Mutating a nanobody against a glutaredoxin family protein

The surface this nanobody covers on its target, a glutaredoxin family protein from the Cyanobacteriota/Melainabacteria group, combines short stretches of helix with neighbouring loops. All structures and outcomes here are computed, with binding judged from a modelled interface rather than measured.

Target: MNCFSVFEKLWQRLKPQVESSRFAGFDLTKQPDELVLYKFDRCIFCQRVMGFIRQHQLPVSYRDVQETPAYRQELFQLTGRTQVPCLVIDGQPMLESADIVAYLRHIYVSADKPTHAS

Starting nanobody: EVQLLESGGGLVQPGGSLRLSCAASGRTFSSVLMGWFRQAPGKGREFVATITVEDDFTYYGDSVKGRFTISRDNSKNTAYLQMNSLRAEDTAVYYCAAGNRETYDSEDEKDYDYWGQGTQVTVSS

The predicted pose of the binder on its target:
Amino acid sequence: MNCFSVFEKLWQRLKPQVESSRFAGFDLTKQPDELVLYKFDRCIFCQRVMGFIRQHQLPVSYRDVQETPAYRQELFQLTGRTQVPCLVIDGQPMLESADIVAYLRHIYVSADKPTHAS
Amino acid sequence: EVQLLESGGGLVQPGGSLRLSCAASGRTFSSVLMGWFRQAPGKGREFVATITVEDDFTYYGDSVKGRFTISRDNSKNTAYLQMNSLRAEDTAVYYCAAGNRETYDSEDEKDYDYWGQGTQVTVSS
């Protein structure tokens, strides 16, 4: 019981770190070597991400999962899902359009600002 | 449960305008999308427009681009469809829809979780 209580308290401490945890496992200190977006044009969340990419002329390659069924299979192997948009950052997948836009903004738009991420 | 209530339908002449409203109520105001579909007699539901709740990003069906505008009033939890330059083929029952997760195909009615009762729009001379 005491060991379980310690783990439970530790988990409670970690939950309030929403912004840090949303990018856990991704390197926010440098630009990635390769960005690939798995997308579908009739998905408004994909359109949101692609709009941001176009606005800032970001170096992202597109893989349309409807035009090329093999990309849907790749996406499933990477994430266990067929959910789009998915940004693959040096081979590591990121889901959720809001997270993807926030990541790209941090790396490519806000990079000049001296910010220490918590 | 989210409840959606459409209003603003009616009879209008070709070239005219109408504004539809969709008031959302209930506990799950965490919806990420609000949108409009329409169904003409003897046809399936057709996608009209959708808008993201977080940042009001819009997406339109090809048949209504440039004539219809979707918008939201976040303080009233209400989405609007401004319909201009109406044509006879716009005659349909218009349904408000809402989804509480990111959808795969924003034009597919199966990707929306909640639906209103519909409001009739009739474009006739």

Numbering runs sequentially along each chain, without an antibody scheme. The target presents I44, F45 and R48 on a helix, with F40 and R42 on the loop before it. Mutations are always in the binder, and each design is compared with the baseline, the best design so far.

Q: What happens with Y59M and D111E?

A: The design scores above the starting baseline, and both mutations are kept. In CDR2, tyrosine 59 packs against target I44, while flexible methionine reaches R42 as well. Position 111 makes no lasting contact with either side chain. The added packing may outweigh a few contacts lost elsewhere, but neither mutation is tested alone.

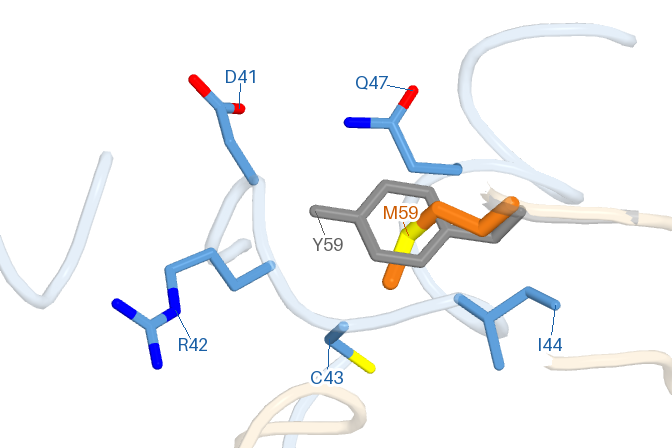
Y59M beside target R42 and I44, with the old side chain gray, the new one orange and target residues blue. Dashes in these pictures mark polar contacts in a single prediction; some don't hold up in repeat predictions, and the text doesn't count them.

Q: How do E102N, D105V, S106D and D108S fare in CDR3?

A: They score far below the baseline, and no reliable pose emerges. Previously, binder E102 hydrogen-bonded to target S97, D105 formed a salt bridge with R42, and S106 bonded to the backbone of R42 and I44. Binder D108 only grazed R42. Disturbing so many polar partners together probably unseats the loop.

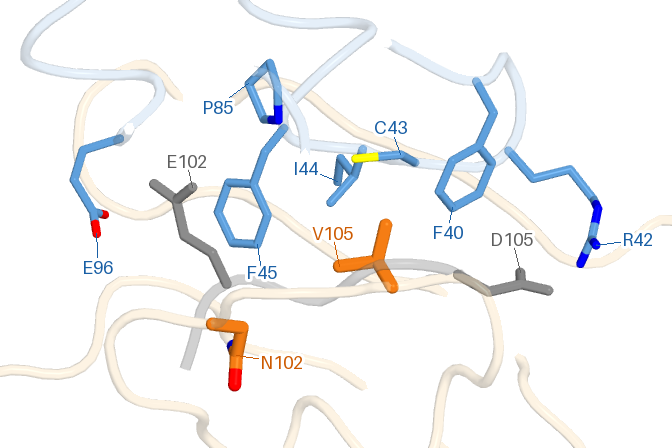
E102N and D105V near target F40, R42, F45 and E96.

Q: What about M59D with E102Y?

A: This pair falls far below the baseline, with no dependable placement. Aspartate puts a charge where methionine lay against hydrophobic target I44. Tyrosine removes a like-charge pairing with target E96, but may be too bulky to keep the glutamate's hydrogen bonds to S97. Either could be responsible.

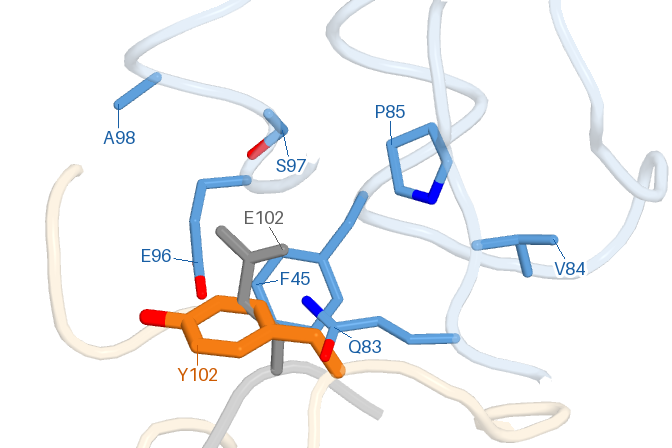
E102Y among target F45, E96 and S97.

Q: What does T52I do alone?

A: It scores above the baseline and is carried forward. Threonine at this CDR2 position touches target I44 and F45, and isoleucine extends that packing to R48. Exchanging a hydroxyl for more hydrocarbon likely suits these nonpolar neighbours, including the arginine's aliphatic stem. Binder V32 also regains contact with target F45, and binder Y104 its hydrogen bond to R72.

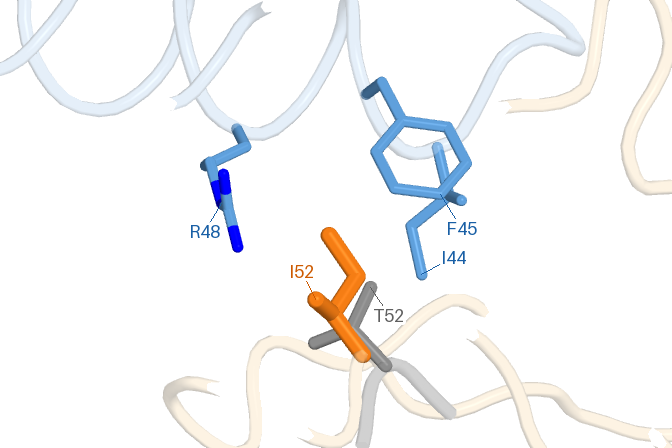
T52I facing target I44, F45 and R48.

Q: Where do I51K, I52V, R101M and D108N land?

A: They land far below the baseline. Valine 52 still meets target I44 and F45 but no longer reaches R48, and binder E107 loses its salt bridge to R42. The other mutated positions have little target contact before or after. Position 51 usually points into a nanobody's core, so lysine there could also disturb CDR2.

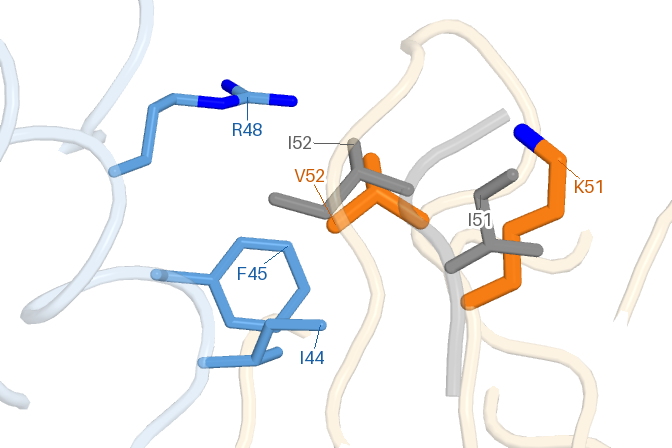
I52V and I51K near target I44, F45 and R48.

Q: What is the effect of D56S?

A: It scores level with the baseline and is not adopted. Neither aspartate nor serine at this CDR2 position holds a contact with the target, which fits the indifference to charge.

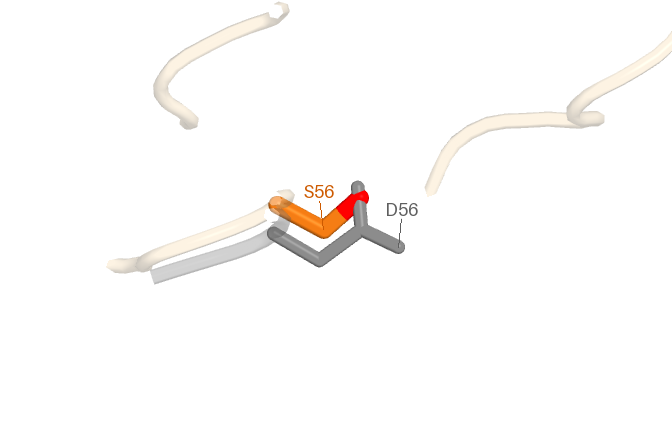
D56S, with no target residue near enough to be drawn.

Q: And D56S together with M59Y, G99A and T103I?

A: The combination scores above the baseline and replaces it. The restored tyrosine 59 packs against target R42 and I44, as methionine did. Positions 56 and 99 stay clear of the target, and 103 only brushes C43 and F45 either way. Binder E102 gains packing with target S97, and binder S106 gains a hydrogen bond to the R42 backbone while losing I44 packing. CDR3 may be settling differently, but no single mutation can be credited.

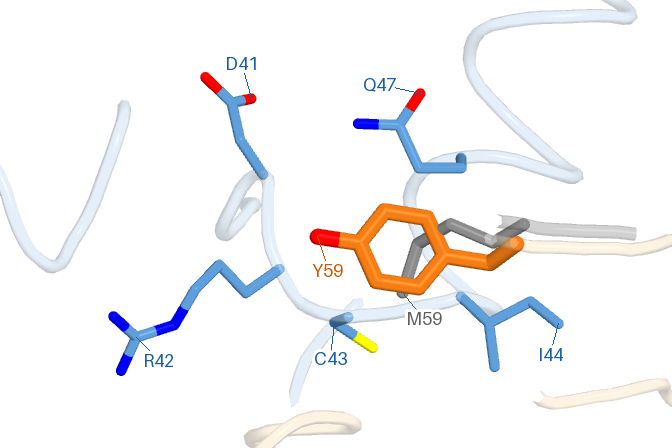
M59Y alongside target R42 and I44.

Q: What follows from F57L, Y59N, Y104F and D105K?

A: The result is far below the baseline. Leucine 57 keeps its contacts, but asparagine 59 trades packing for a bond to the target backbone. Phenylalanine 104 lacks the hydroxyl that bonded to target Q66 and shifts toward T82. Lysine 105 loses the salt bridge to target R42, and binder S106 loses its backbone bonds. A positive charge beside that arginine plausibly helps displace the loop.

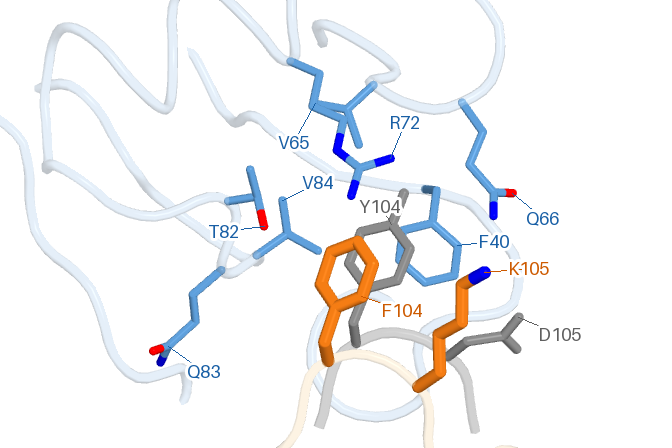
Y104F and D105K near target F40, V65, Q66 and V84.

Q: How do L33M, T50I, F57Y and E107F compare?

A: They score far below the baseline, leaving the pose uncertain. Binder L33, T50 and F57 all packed around target I44, so reshaping them together may crowd it. Phenylalanine 107 also cannot replace the glutamate's salt bridge to target R42.

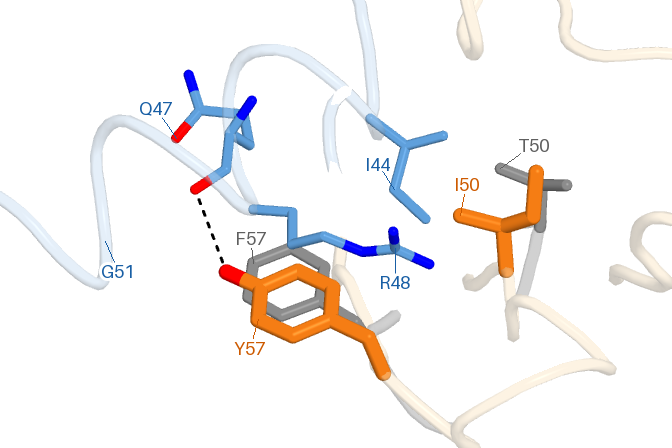
F57Y and T50I around target I44, Q47 and R48.

Q: What comes of S31L, L33V, Y104G and E107Y?

A: The design scores about even with the baseline, which stays. Position 31 remains out of contact, and valine 33 keeps target F45 but loses I44. Glycine 104 gives up the ring that lay on target F40, V65 and V84, while tyrosine 107 packs against R42 without a salt bridge. New contacts from binder Y59 to the target D41 backbone and from binder I103 to F45 may compensate, though they hardly explain tolerating so much loss.

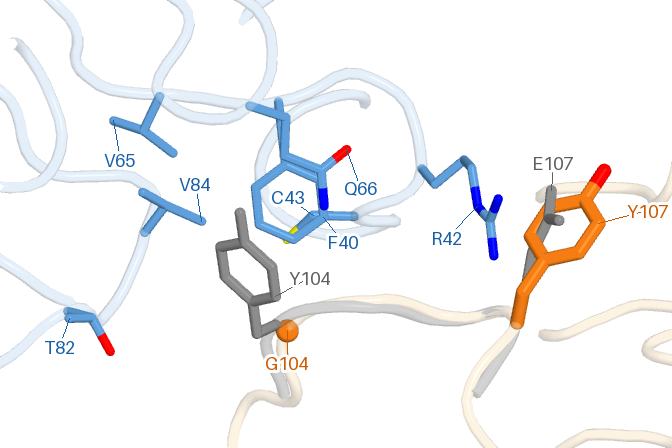
Y104G and E107Y near target F40, R42, V65 and V84.

Q: What happens with D55W, F57Y, D105Y and S106E?

A: The score drops far below the baseline, with no trustworthy pose. Aromatics replace the aspartates that paired with target R48 and R42, and a larger, charged residue replaces the serine nestled against the target backbone. Losing anchors in both CDR2 and CDR3 is a likely cause.

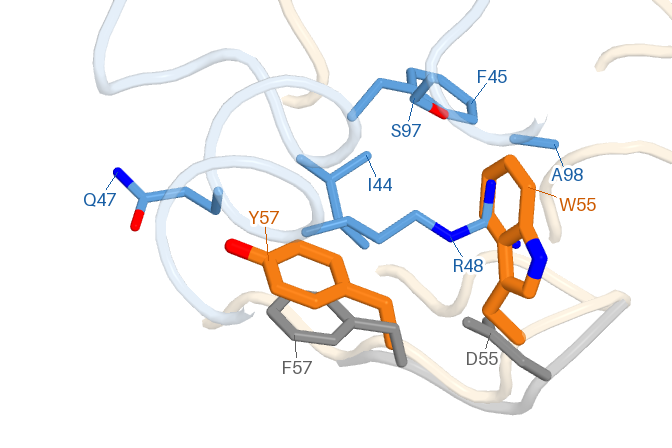
D55W and F57Y laid onto the baseline's pose, near target I44, Q47 and R48.

Q: How does Y59R do by itself?

A: It scores below the baseline. Arginine still touches target I44 and bonds to the D41 backbone, but packing with R42 disappears, as does binder E107's salt bridge to it. Repulsion between the two arginines is a reasonable inference.

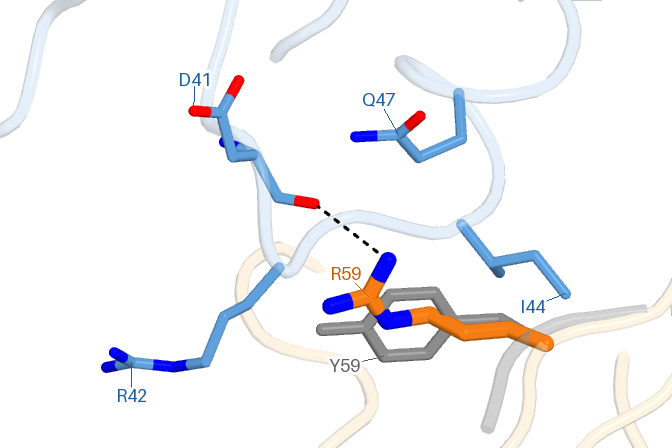
Y59R beside target D41, R42 and I44.

Q: What about V32Q, D55F, F57Y and Y59S?

A: These score far below the baseline and give no convincing pose. Polar side chains replace binder V32 on target F45 and binder Y59 on R42 and I44, while D55F removes a salt bridge to R48. F57Y appears only in designs that score poorly, but always in company, so its own effect is unknown.

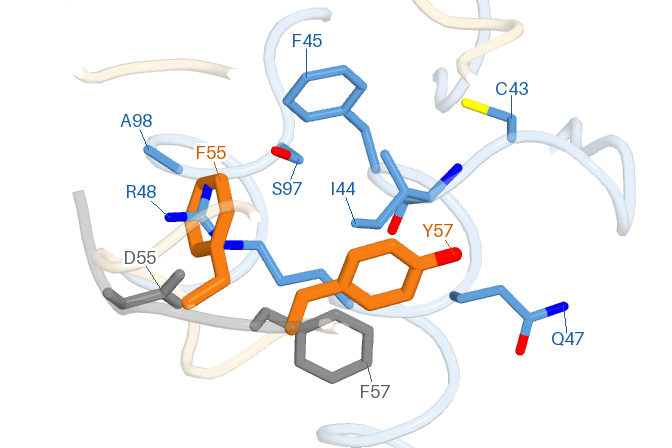
D55F and F57Y laid onto the baseline's pose, near target I44, Q47 and R48.

Q: Where does D55E with Y59N stand?

A: It stands far below the baseline. Glutamate 55 keeps the salt bridge to target R48, while asparagine 59 bonds to the R42 backbone instead of packing on R42 and I44. Binder D62 and E102 gain salt bridges, but binder T50 leaves target I44 and binder E54 leaves R48. The interface seems to shift, with new polar contacts failing to repay the lost packing.

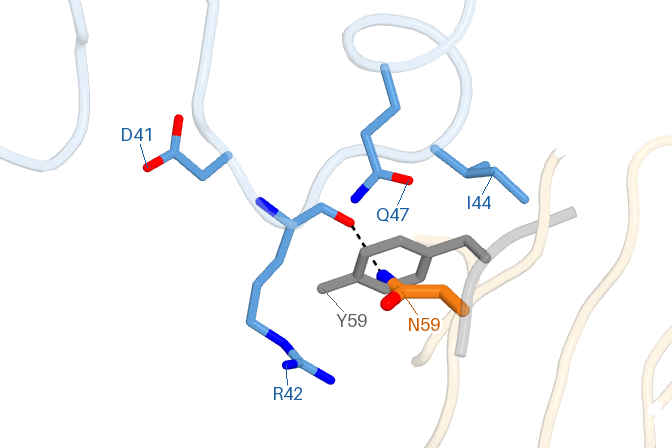
Y59N near target R42 and I44.

Q: What does I52F do?

A: It scores far below the baseline, and the binder can no longer be placed reliably. Isoleucine fitted against target I44, F45 and R48. A rigid aromatic ring is probably too large for that space.

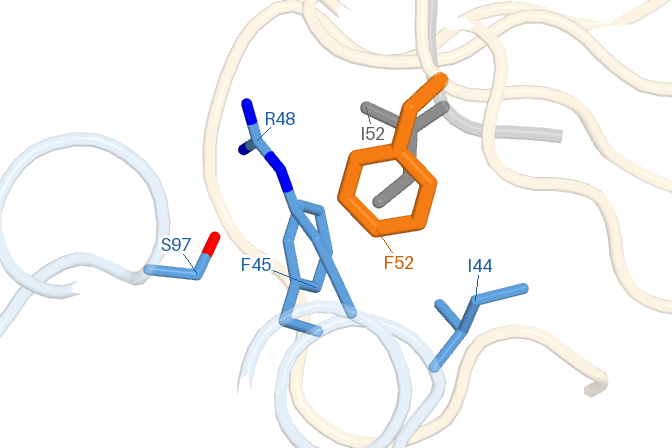
I52F facing target I44, F45 and R48.

The best design overall is the seventh, which scores far above the start and has a confidently predicted interface. It carries T52I, D56S, G99A, T103I and D111E, with position 59 back to tyrosine.

Final nanobody: EVQLLESGGGLVQPGGSLRLSCAASGRTFSSVLMGWFRQAPGKGREFVATIIVEDSFTYYGDSVKGRFTISRDNSKNTAYLQMNSLRAEDTAVYYCAAANREIYDSEDEKEYDYWGQGTQVTVSS

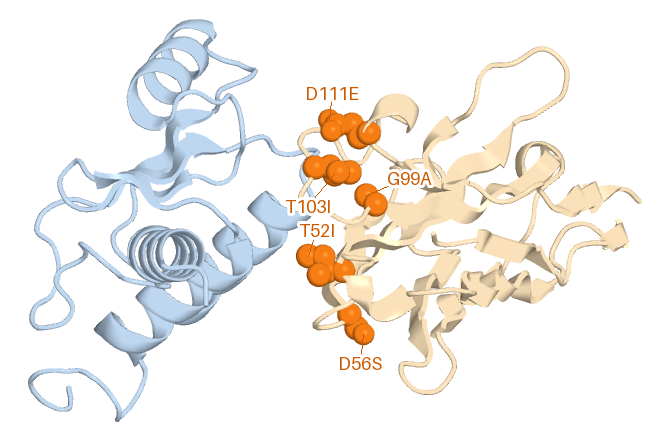
The final complex, target pale blue and binder pale orange, with side chains that differ from the start as orange spheres.

The predictions favor close, largely nonpolar packing around target I44 and F45, supplied by binder V32, L33, T50, I52, F57 and Y59. Position 52 does best with isoleucine, ahead of smaller threonine and far ahead of bulky phenylalanine. Position 59 suits tyrosine or methionine, whereas every design with a charged or small polar residue there scores lower.

Around that patch, they favor acids facing the target's arginines, with binder E54 and D55 at R48 and D105 at R42. They also favor keeping binder S106 against the target backbone and E102 at S97, although the evidence for these polar positions comes only from combined mutations. Binder Y104 and E107 look more negotiable. The things to avoid are positive charge near target R42, crowding around I44, and trading nonpolar packing for extra polar contacts.